# Redesigning an antibody Fv against ribosomal protein L35ae

The antibody covers a basic face of archaeal 50S ribosomal protein L35ae, where strands bearing arginine, lysine and a few hydrophobic side chains meet an arginine-rich loop. Structures and binding outcomes here are all computational predictions, not measurements.

Target: MKGRIQAFRQSRRVSNPRYAVVKPSIEGNYIGRKVVYTTLTGKKIAGKVRKNHGNALLVCFSHGLPGLALGSDVEFMPSSKAK

Starting Fv: VH: QVQLPESGPRLVKPSETLSLTCSVSGESIISHGDFWTWIRQHPGKGLEWIGNIIYSGFTDYSPSLKTRLTISIDTSKNQFYLRLNSATAADTAVYYCAREALLEFSYYEDGDAMDVWGQGTTVTVSS VL: DIVMTQSPLSLPVTPGEPASISCRSSQSLSTSDGYTYLDWYLQKPGQSPQLLIYLATKRFSGVPDRFSGSGSGTYFTLKISRVEAEDVGVYYCMQNLSSPYTFGQGTKVEIK

Predicted structure:
């Protein structure tokens, strides 16, 4: 399942933006879901959905994303929970 | 330091388009990825969230207004806009713009809230 | 839409006395990470709203410590430990967990 990075966010106190607004391709509750951005060289940067934010999600990544990640797809990892 | 004056016509005729401008001063509207928000307050009543926009043009609209509503942004002018088509008397209100900012209360603990509001502008929809 | 219901709608107070305002939501505003997406705003007479509390309990910068927020799930409280004359106005709770963001009806606090 994919989503798309719509914007980067930061507070006025932190200069290294790790937060992104992500639009999921399928609406739903993704809080806590692992999200992966893959760079052009194939490196993976992991993040987690922090919260819903309107019709999108606020995702906190382990590292700042490159600027060209704006408008790029990300992959939502499957939930491991049994039904 | 940061101010959000609203501007636009005070009187709008029924069926015409209500158009407002929020001019952001004291900071760039792109620097922090904030949500730039419109809220209105009907006479003698409470607050209603209209919608918001971020610097990429991504919007979120109240479903009750969505079919008539356009929110747009001009980052070069440091402004964002409200356009509400087919105005009726029910659109008479004080209109506010606001900044929804990411607020950090400690390292890695944060929330979102409307921390800066404009002074408000009254729009009356009447013949 | 998440419906926000405030009580009371009108609250006459005497300066120096405590005040308490409640807010209920039609759905839980708390997430598994322990955050509660409930803000409190004050609109003083003739002014724009101003942020008091976010995440149910966090005082915004510059807000006096006589204001405190509490609650989780579907029930929330704003308390003023000792009301001052400058505290008059209309208090609104608001949820920002899901769009559309919705406000309570407001609680008008006034000096009796």
């Amino acid at each position: 399942m994919k989503g798309r990075i719509q914007a980067f966010r930061q507070s006025r106190r932190v200069s290294n933006p790790r937060y992104a607004v992500v639009k999921p391709s399928i609406e739903g509750n993704y809080i806590g879901r692992k999200v992966v951005y893959t760079t052009l060289t194939g490196k993976k940067i992991a993040g987690k959905v922090r919260k819903n934010h309107g019709n999108a999600l606020l995702v906190c990544f382990s590292h700042g994303l490159p600027g060209l990640a704006l408008g790029s797809d990300v992959e939502f990892m499957p939930s491991s929970k049994a039904k | 330091q940061v101010q959000l004056p609203e501007s636009g016509p005070r009187l709008v005729k029924p069926s015409e388009t209500l158009s407002l401008t929020c001019s952001v001063s004291g900071e760039s509207i792109i620097s922090h990825g904030d949500f730039w928000t419109w809220i209105r307050q009907h006479p003698g009543k409470g607050l209603e969230w209209i919608g918001n926009i971020i610097y990429s043009g991504f919007t979120d609209y109240s479903p009750s207004l969505k079919t008539r509503l356009t929110i747009s942004i001009d980052t070069s002018k440091n402004q964002f806009y409200l356009r509400l088509n087919s105005a009726t008397a029910a659109d008479t209100a004080v209109y506010y713009c606001a900044r929804e900012a990411l607020l950090e209360f400690s390292y890695y603990e944060d929330g979102d809230a409307m921390d800066v509001w404009g002074q408000g502008t009254t729009v009356t929809v009447s013949s | 839409d998440i419906v926000m219901t405030q009580s009371p709608l009108s609250l006459p107070v005497t300066p120096g006395e405590p005040a308490s305002i409640s807010c209920r939501s039609s759905q839980s505003l708390s997430t598994s990470d322990g955050y509660t997406y409930l803000d409190w705003y004050l609109q003083k007479p003739g002014q724009s709203p101003q942020l008091l509390i976010y995440l149910a309990t966090k005082r915004f910068s510059g807000v006096p410590d006589r204001f405190s927020g509490s609650g989780s799930g579907t029930y929330f409280t704003l308390k003023i430990s000792r009301v001052e004359a400058e505290d008059v106005g209309v208090y609104y709770c608001m949820q920002n967990l899901s769009s559309p963001y919705t406000f309570g009806q407001g609680t008008k606090v006034e000096i009796k």

Numbering is sequential along each chain. At the start, the heavy-chain loops surround target Arg9 through Arg12 and reach Tyr19, Val21 and His53, while the light chain rests on target Lys51 and Gly54.

## Round 1

Light-chain Asn96His replaces a CDR-L3 residue that only grazes target Lys51. Think of Asn96His as a large upgrade to predicted binding; it becomes the running best.

The histidine hydrogen-bonds to that lysine through both backbone and side chain, probably anchoring the loop. Heavy-chain Asn52 also gains a hydrogen bond to target His53.

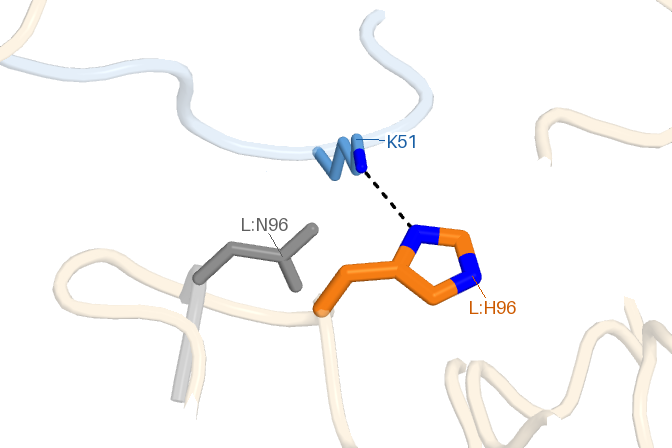
Light-chain Asn96His beside target Lys51, with the old side chain gray, the new one orange and the target blue. Each close-up shows one of several predicted models, with close polar atoms joined by dashes; the description keeps to bonds found in a majority of the models.

## Round 2

Heavy-chain Phe58Leu/Arg99Tyr changes a CDR-H2 ring lying on target Val21 and Ala56, and a CDR-H3 arginine against target Arg12. For this variant, predicted affinity declines, and the running best stays.

The leucine shifts to target His53, and the tyrosine still meets Arg12. Any relief of charge repulsion seems outweighed, perhaps by hydrogen bonds lost elsewhere to target Gln6 and His53.

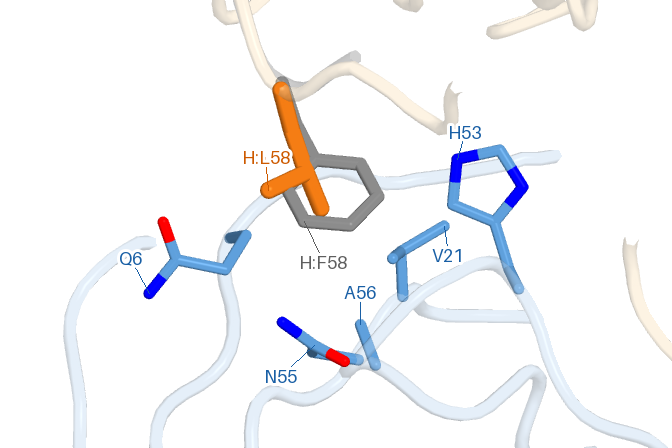
Heavy-chain Phe58Leu among target Gln6, Val21, His53, Asn55 and Ala56.

## Round 3

Heavy-chain Asp34Lys/Phe58Leu comes with light-chain Tyr101Phe. The CDR-H1 aspartate pairs with target Arg12, the phenylalanine covers Val21 and Ala56, and the CDR-L3 tyrosine hydrogen-bonds to His53. Judged against the running best, the variant's modelled hold is far looser, and it is dropped.

No reliable pose emerges, so contacts cannot explain the result. Charge reversal beside target Arg12 is one chemical suspect.

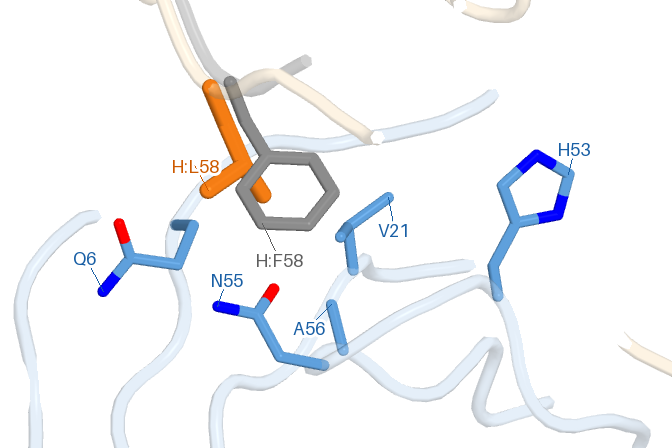
Heavy-chain Phe58Leu with target Gln6, Val21, His53, Asn55 and Ala56.

## Round 4

Light-chain Tyr101Val changes only the tyrosine bonded to target His53. In this variant, predicted recognition of the target is poorer, so tyrosine stays.

Valine makes no lasting contact, suggesting that this position needs the longer reach or hydroxyl of tyrosine.

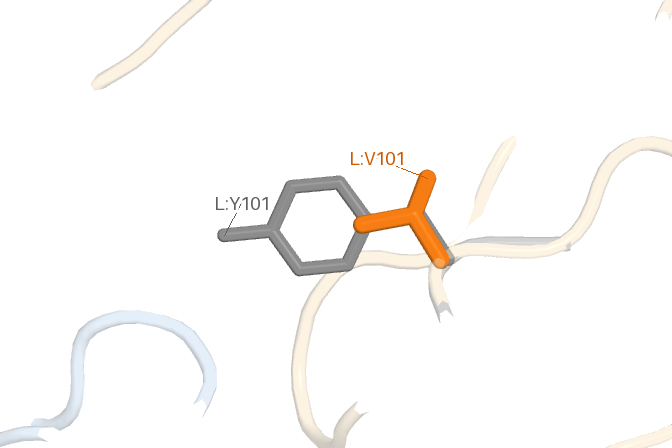
Light-chain Tyr101Val, with the old binder laid onto the new pose and no target residue close enough to draw.

## Round 5

Heavy-chain His32Ser/Glu104Asp/Tyr108Glu spans CDR-H1 and CDR-H3. The histidine lies against target Gln10 and Arg12, the glutamate pairs with Arg13, and the tyrosine's backbone bonds to Arg18. The entry for this trio is a predicted regression from the running best, which stands.

Serine keeps a backbone bond to target Gln10 and bonds to Arg12, but loses the ring's packing. The shorter aspartate hardly reaches target Arg13, and the new glutamate finds no steady partner. Acidity alone seems insufficient, even on this basic face.

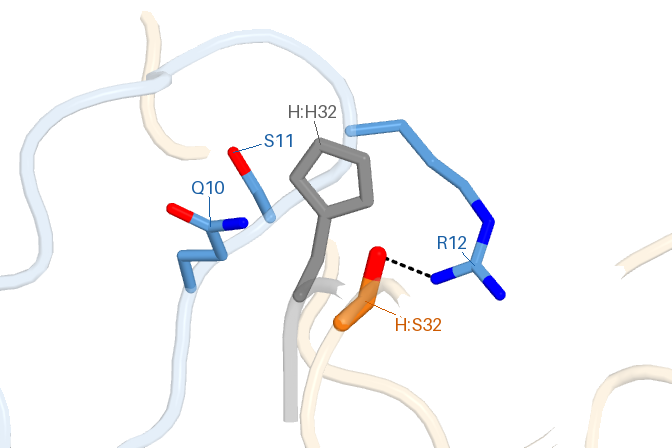
Heavy-chain His32Ser beside target Gln10, Ser11 and Arg12.

## Round 6

Heavy-chain Ser56Thr/Tyr107Glu alters a CDR-H2 serine bonded to the backbone of target Gln6 and a CDR-H3 tyrosine brushing Arg13. Think of the pair as a downgrade to computed binding; neither is kept.

Threonine retains the bond and adds packing against target Ala7 and Leu70, while the glutamate goes unpaired. Heavy-chain Asn52 and Asp60 lose contacts with target His53, which may offset the added packing.

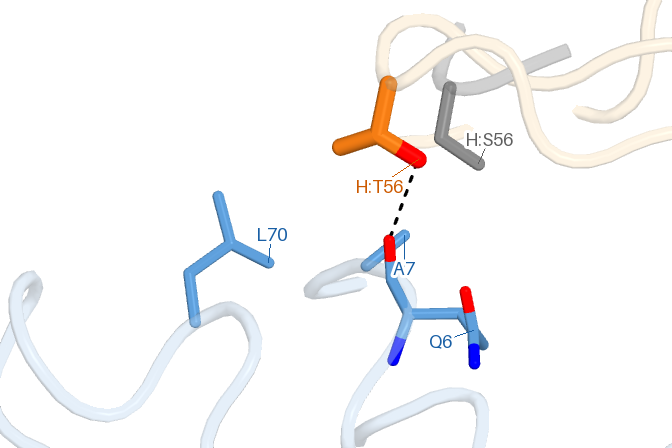
Heavy-chain Ser56Thr near target Gln6, Ala7 and Leu70.

## Round 7

Heavy-chain Tyr108Arg/Asp110Glu changes CDR-H3, where the tyrosine's backbone bonds to target Arg18 and the aspartate engages Tyr19 and Arg50. For this variant, predicted affinity improves, and both substitutions carry forward.

The glutamate keeps the aspartate's contacts and, one methylene longer, forms a salt bridge with target Arg18. The arginine lies against that same residue despite their like charges and bonds to the backbone of target Ser62. Either substitution could supply the gain.

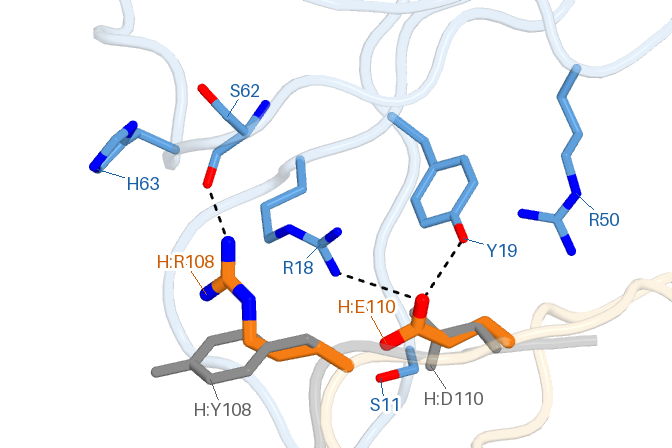
Heavy-chain Tyr108Arg/Asp110Glu near target Arg18, Tyr19, Arg50 and Ser62.

## Round 8

Heavy-chain Arg108Met accompanies light-chain Tyr37Asn. The arginine touches target Arg18 and Ser62; the CDR-L1 tyrosine bonds to target Arg50 and lies along it and Lys51. Judged against the running best, the variant's predicted hold is looser, and it is set aside.

Methionine stays on target Arg18 without the Ser62 bond, while asparagine loses steady contact altogether. New salt bridges elsewhere to target Arg50 and Lys51 apparently fail to compensate.

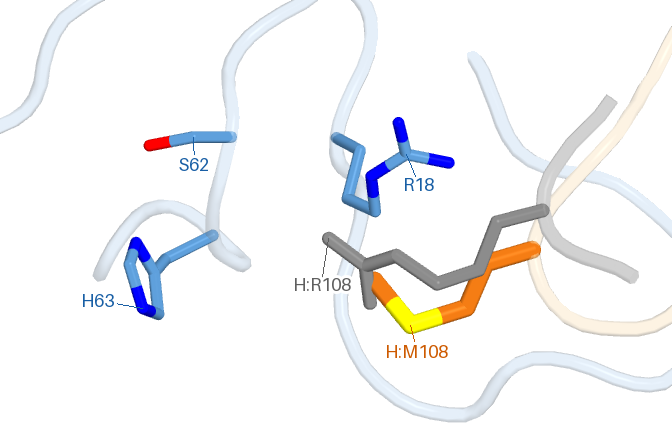
Heavy-chain Arg108Met beside target Arg18, Ser62 and His63.

## Round 9

Heavy-chain Leu102Phe/Asp112Asn replaces a CDR-H3 leucine nestled among target Arg9, Gln10, Ser11 and Tyr19, and an aspartate paired with Arg9. In this variant, modelled recognition is far poorer, so both original residues stay.

Phenylalanine keeps the leucine's contacts and adds target Leu58, but neutral asparagine cannot form the salt bridge. Lost charge pairing is a likely cause, though crowding by the ring is not excluded.

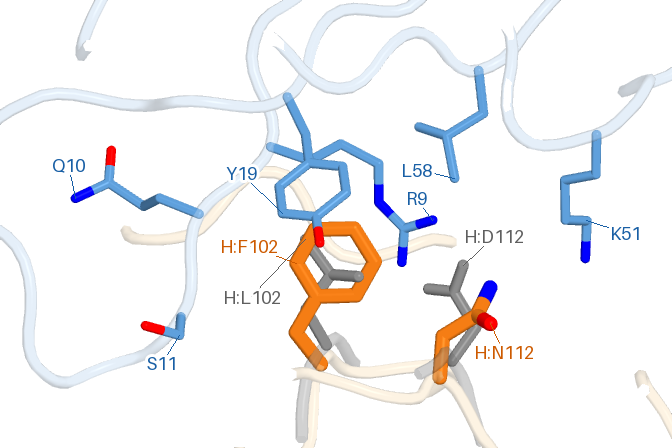
Heavy-chain Leu102Phe/Asp112Asn among target Arg9, Gln10, Ser11, Tyr19, Lys51 and Leu58.

## Round 10

Heavy-chain His32Arg/Phe105Tyr changes the histidine on target Gln10 and Arg12, plus a CDR-H3 ring with no steady contact. The entry reads: little predicted change from the running best, which is retained.

Arginine preserves the histidine's contacts and bonds to the backbone of target Ser11 and Val14, while the tyrosine remains unengaged. Heavy-chain Glu100 loses a salt bridge to target Lys51, possibly cancelling any benefit.

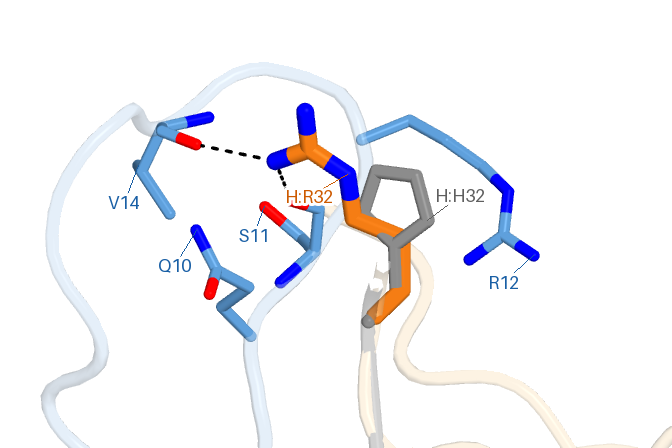
Heavy-chain His32Arg beside target Gln10, Ser11, Arg12 and Val14.

## Round 11

Light-chain Ser32Tyr enlarges a CDR-L1 residue that has no lasting target contact. Think of Ser32Tyr as roughly neutral for predicted binding; the running best is unchanged.

The ring covers target Ile31, Gly32, Lys48 and Val49 and bonds to the Val49 backbone. Light-chain Asp33 gains a salt bridge to target Arg50, but light-chain Tyr37 loses its bond to that residue's backbone, so the loop may be trading interactions.

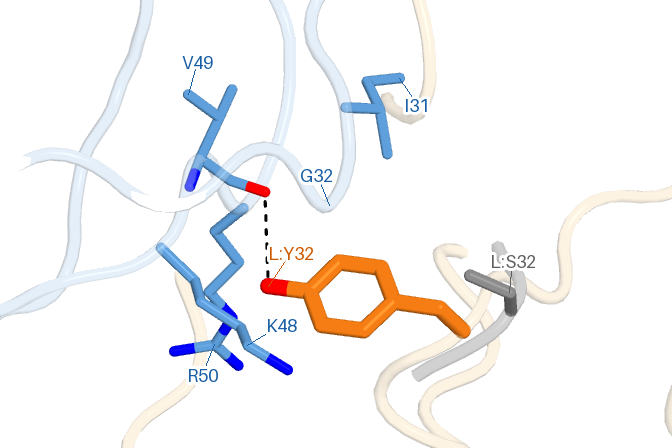
Light-chain Ser32Tyr near target Ile31, Gly32, Lys48, Val49 and Arg50.

## Round 12

Heavy-chain Glu110Lys reverses the charge of the residue engaging target Arg18, Tyr19 and Arg50. For this variant, computed affinity declines sharply, and glutamate stays.

Of those contacts, only packing on target Tyr19 survives. This lone substitution suggests that the site wants an acid, which can pair with target Arg18 where lysine would be repelled.

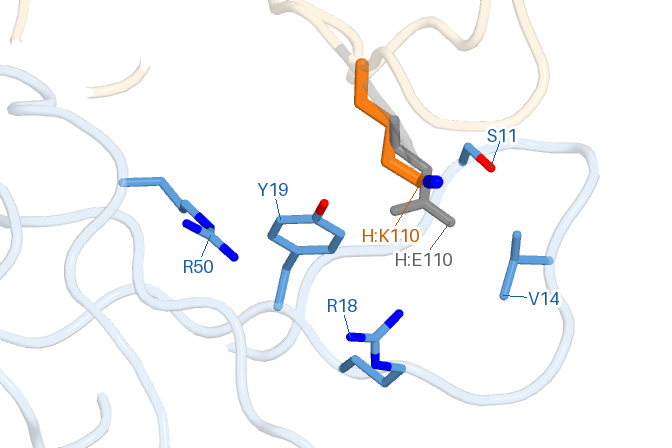
Heavy-chain Glu110Lys among target Ser11, Val14, Arg18, Tyr19 and Arg50.

## Round 13

Heavy-chain Tyr55Gly/Glu110Tyr replaces the same glutamate and a CDR-H2 tyrosine that rests on target Ala7 and bonds to the Phe8 backbone. Judged against the running best, the variant's expected hold is far looser, and it is discarded.

Glycine gives up both contacts. The new tyrosine touches target Ser11, Tyr19 and Arg50 but cannot form the Arg18 salt bridge. Both losses plausibly contribute.

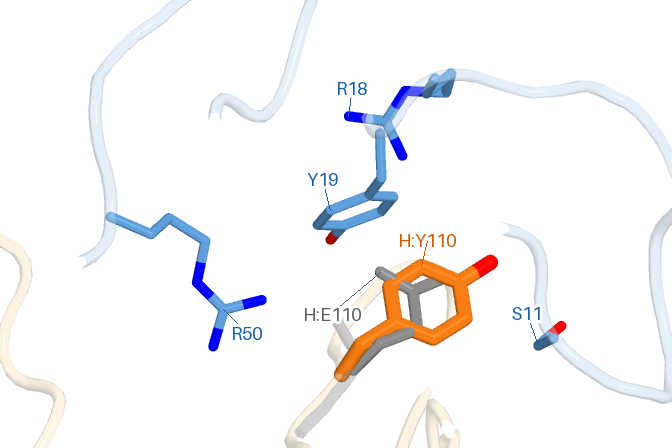
Heavy-chain Glu110Tyr beside target Ser11, Arg18, Tyr19 and Arg50.

## Round 14

Heavy-chain Phe58Pro/Arg108Tyr joins light-chain Ser32Tyr. The phenylalanine covers target Val21 and Ala56, the arginine meets Arg18 and Ser62, and the serine has no steady partner. In this variant, predicted recognition is better, making it the running best.

Proline settles against target Gln6. The restored heavy-chain Tyr108 lies on target Arg18 and bonds to it through its backbone, without like-charge repulsion. Light-chain Tyr32 again covers the patch around target Val49, now including Arg50. Since it is about neutral alone, the gain probably involves the heavy-chain changes or the combination.

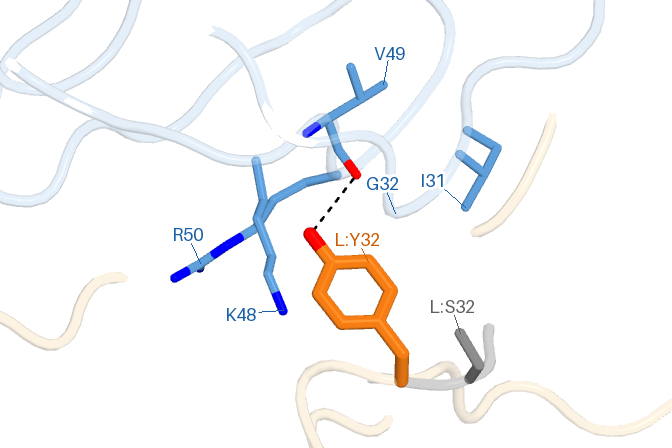
Light-chain Ser32Tyr with target Ile31, Gly32, Lys48, Val49 and Arg50.

## Round 15

Heavy-chain Gly33Gln/Ala101Gln/Asp112Met surrounds target Arg9. The CDR-H1 glycine bonds to it through its backbone, the CDR-H3 alanine skims it and Arg12, and the aspartate forms a salt bridge with it. The entry is a predicted regression from the running best, and none is kept.

The glutamines meet target Phe8, Gln10 and Arg12, and methionine meets Arg50, Lys51 and Leu58. Losing the original bonds to target Arg9 may explain the decline, although heavy-chain Glu100 gains a salt bridge there.

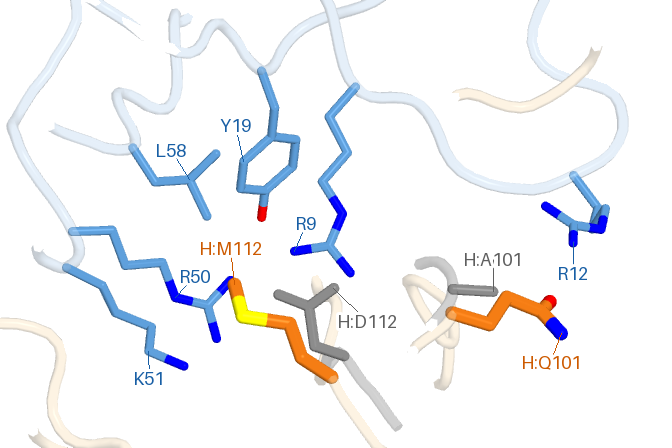
Heavy-chain Ala101Gln/Asp112Met among target Arg9, Arg12, Tyr19, Arg50, Lys51 and Leu58.

## The resulting design

The best design comes from round 14 and is predicted to bind far better than the start. It carries heavy-chain Phe58Pro/Asp110Glu and light-chain Ser32Tyr/Asn96His.

Final Fv: VH: QVQLPESGPRLVKPSETLSLTCSVSGESIISHGDFWTWIRQHPGKGLEWIGNIIYSGPTDYSPSLKTRLTISIDTSKNQFYLRLNSATAADTAVYYCAREALLEFSYYEEGDAMDVWGQGTTVTVSS VL: DIVMTQSPLSLPVTPGEPASISCRSSQSLSTYDGYTYLDWYLQKPGQSPQLLIYLATKRFSGVPDRFSGSGSGTYFTLKISRVEAEDVGVYYCMQHLSSPYTFGQGTKVEIK

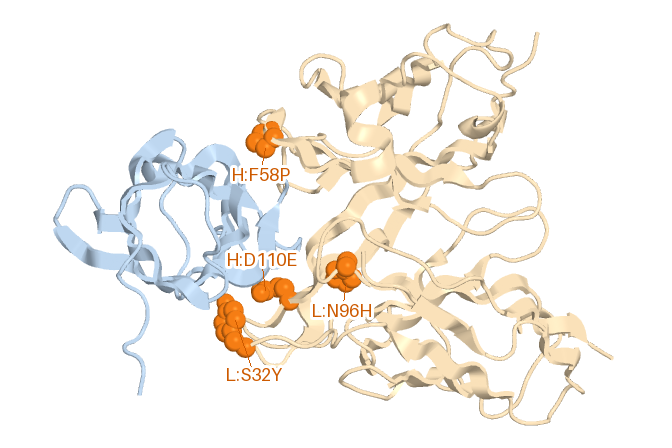
The final complex, with the target pale blue, the binder pale orange and side chains that differ from the start as orange spheres.

## What this target wants

The predictions favor acids placed to reach particular arginines: heavy-chain Glu110 for target Arg18, heavy-chain Asp112 for target Arg9, and heavy-chain Glu27 and Asp34 for target Arg12. Of these, only position 110 is tested alone.

On the light chain, they favor hydrogen-bonding rings, His96 and Tyr101, near target Lys51 and His53; single substitutions support both. Heavy-chain Tyr55 and Leu102 and light-chain Tyr37 supply packing that seems worth keeping, though the evidence comes from combined changes. Heavy-chain positions 32, 58 and 108 and light-chain position 32 each accept more than one side chain.

The predictions argue against reversing or neutralizing the paired acids, shrinking the contacting tyrosines, and adding acids with no partner in reach. Extra contacts alone do not ensure better predicted binding.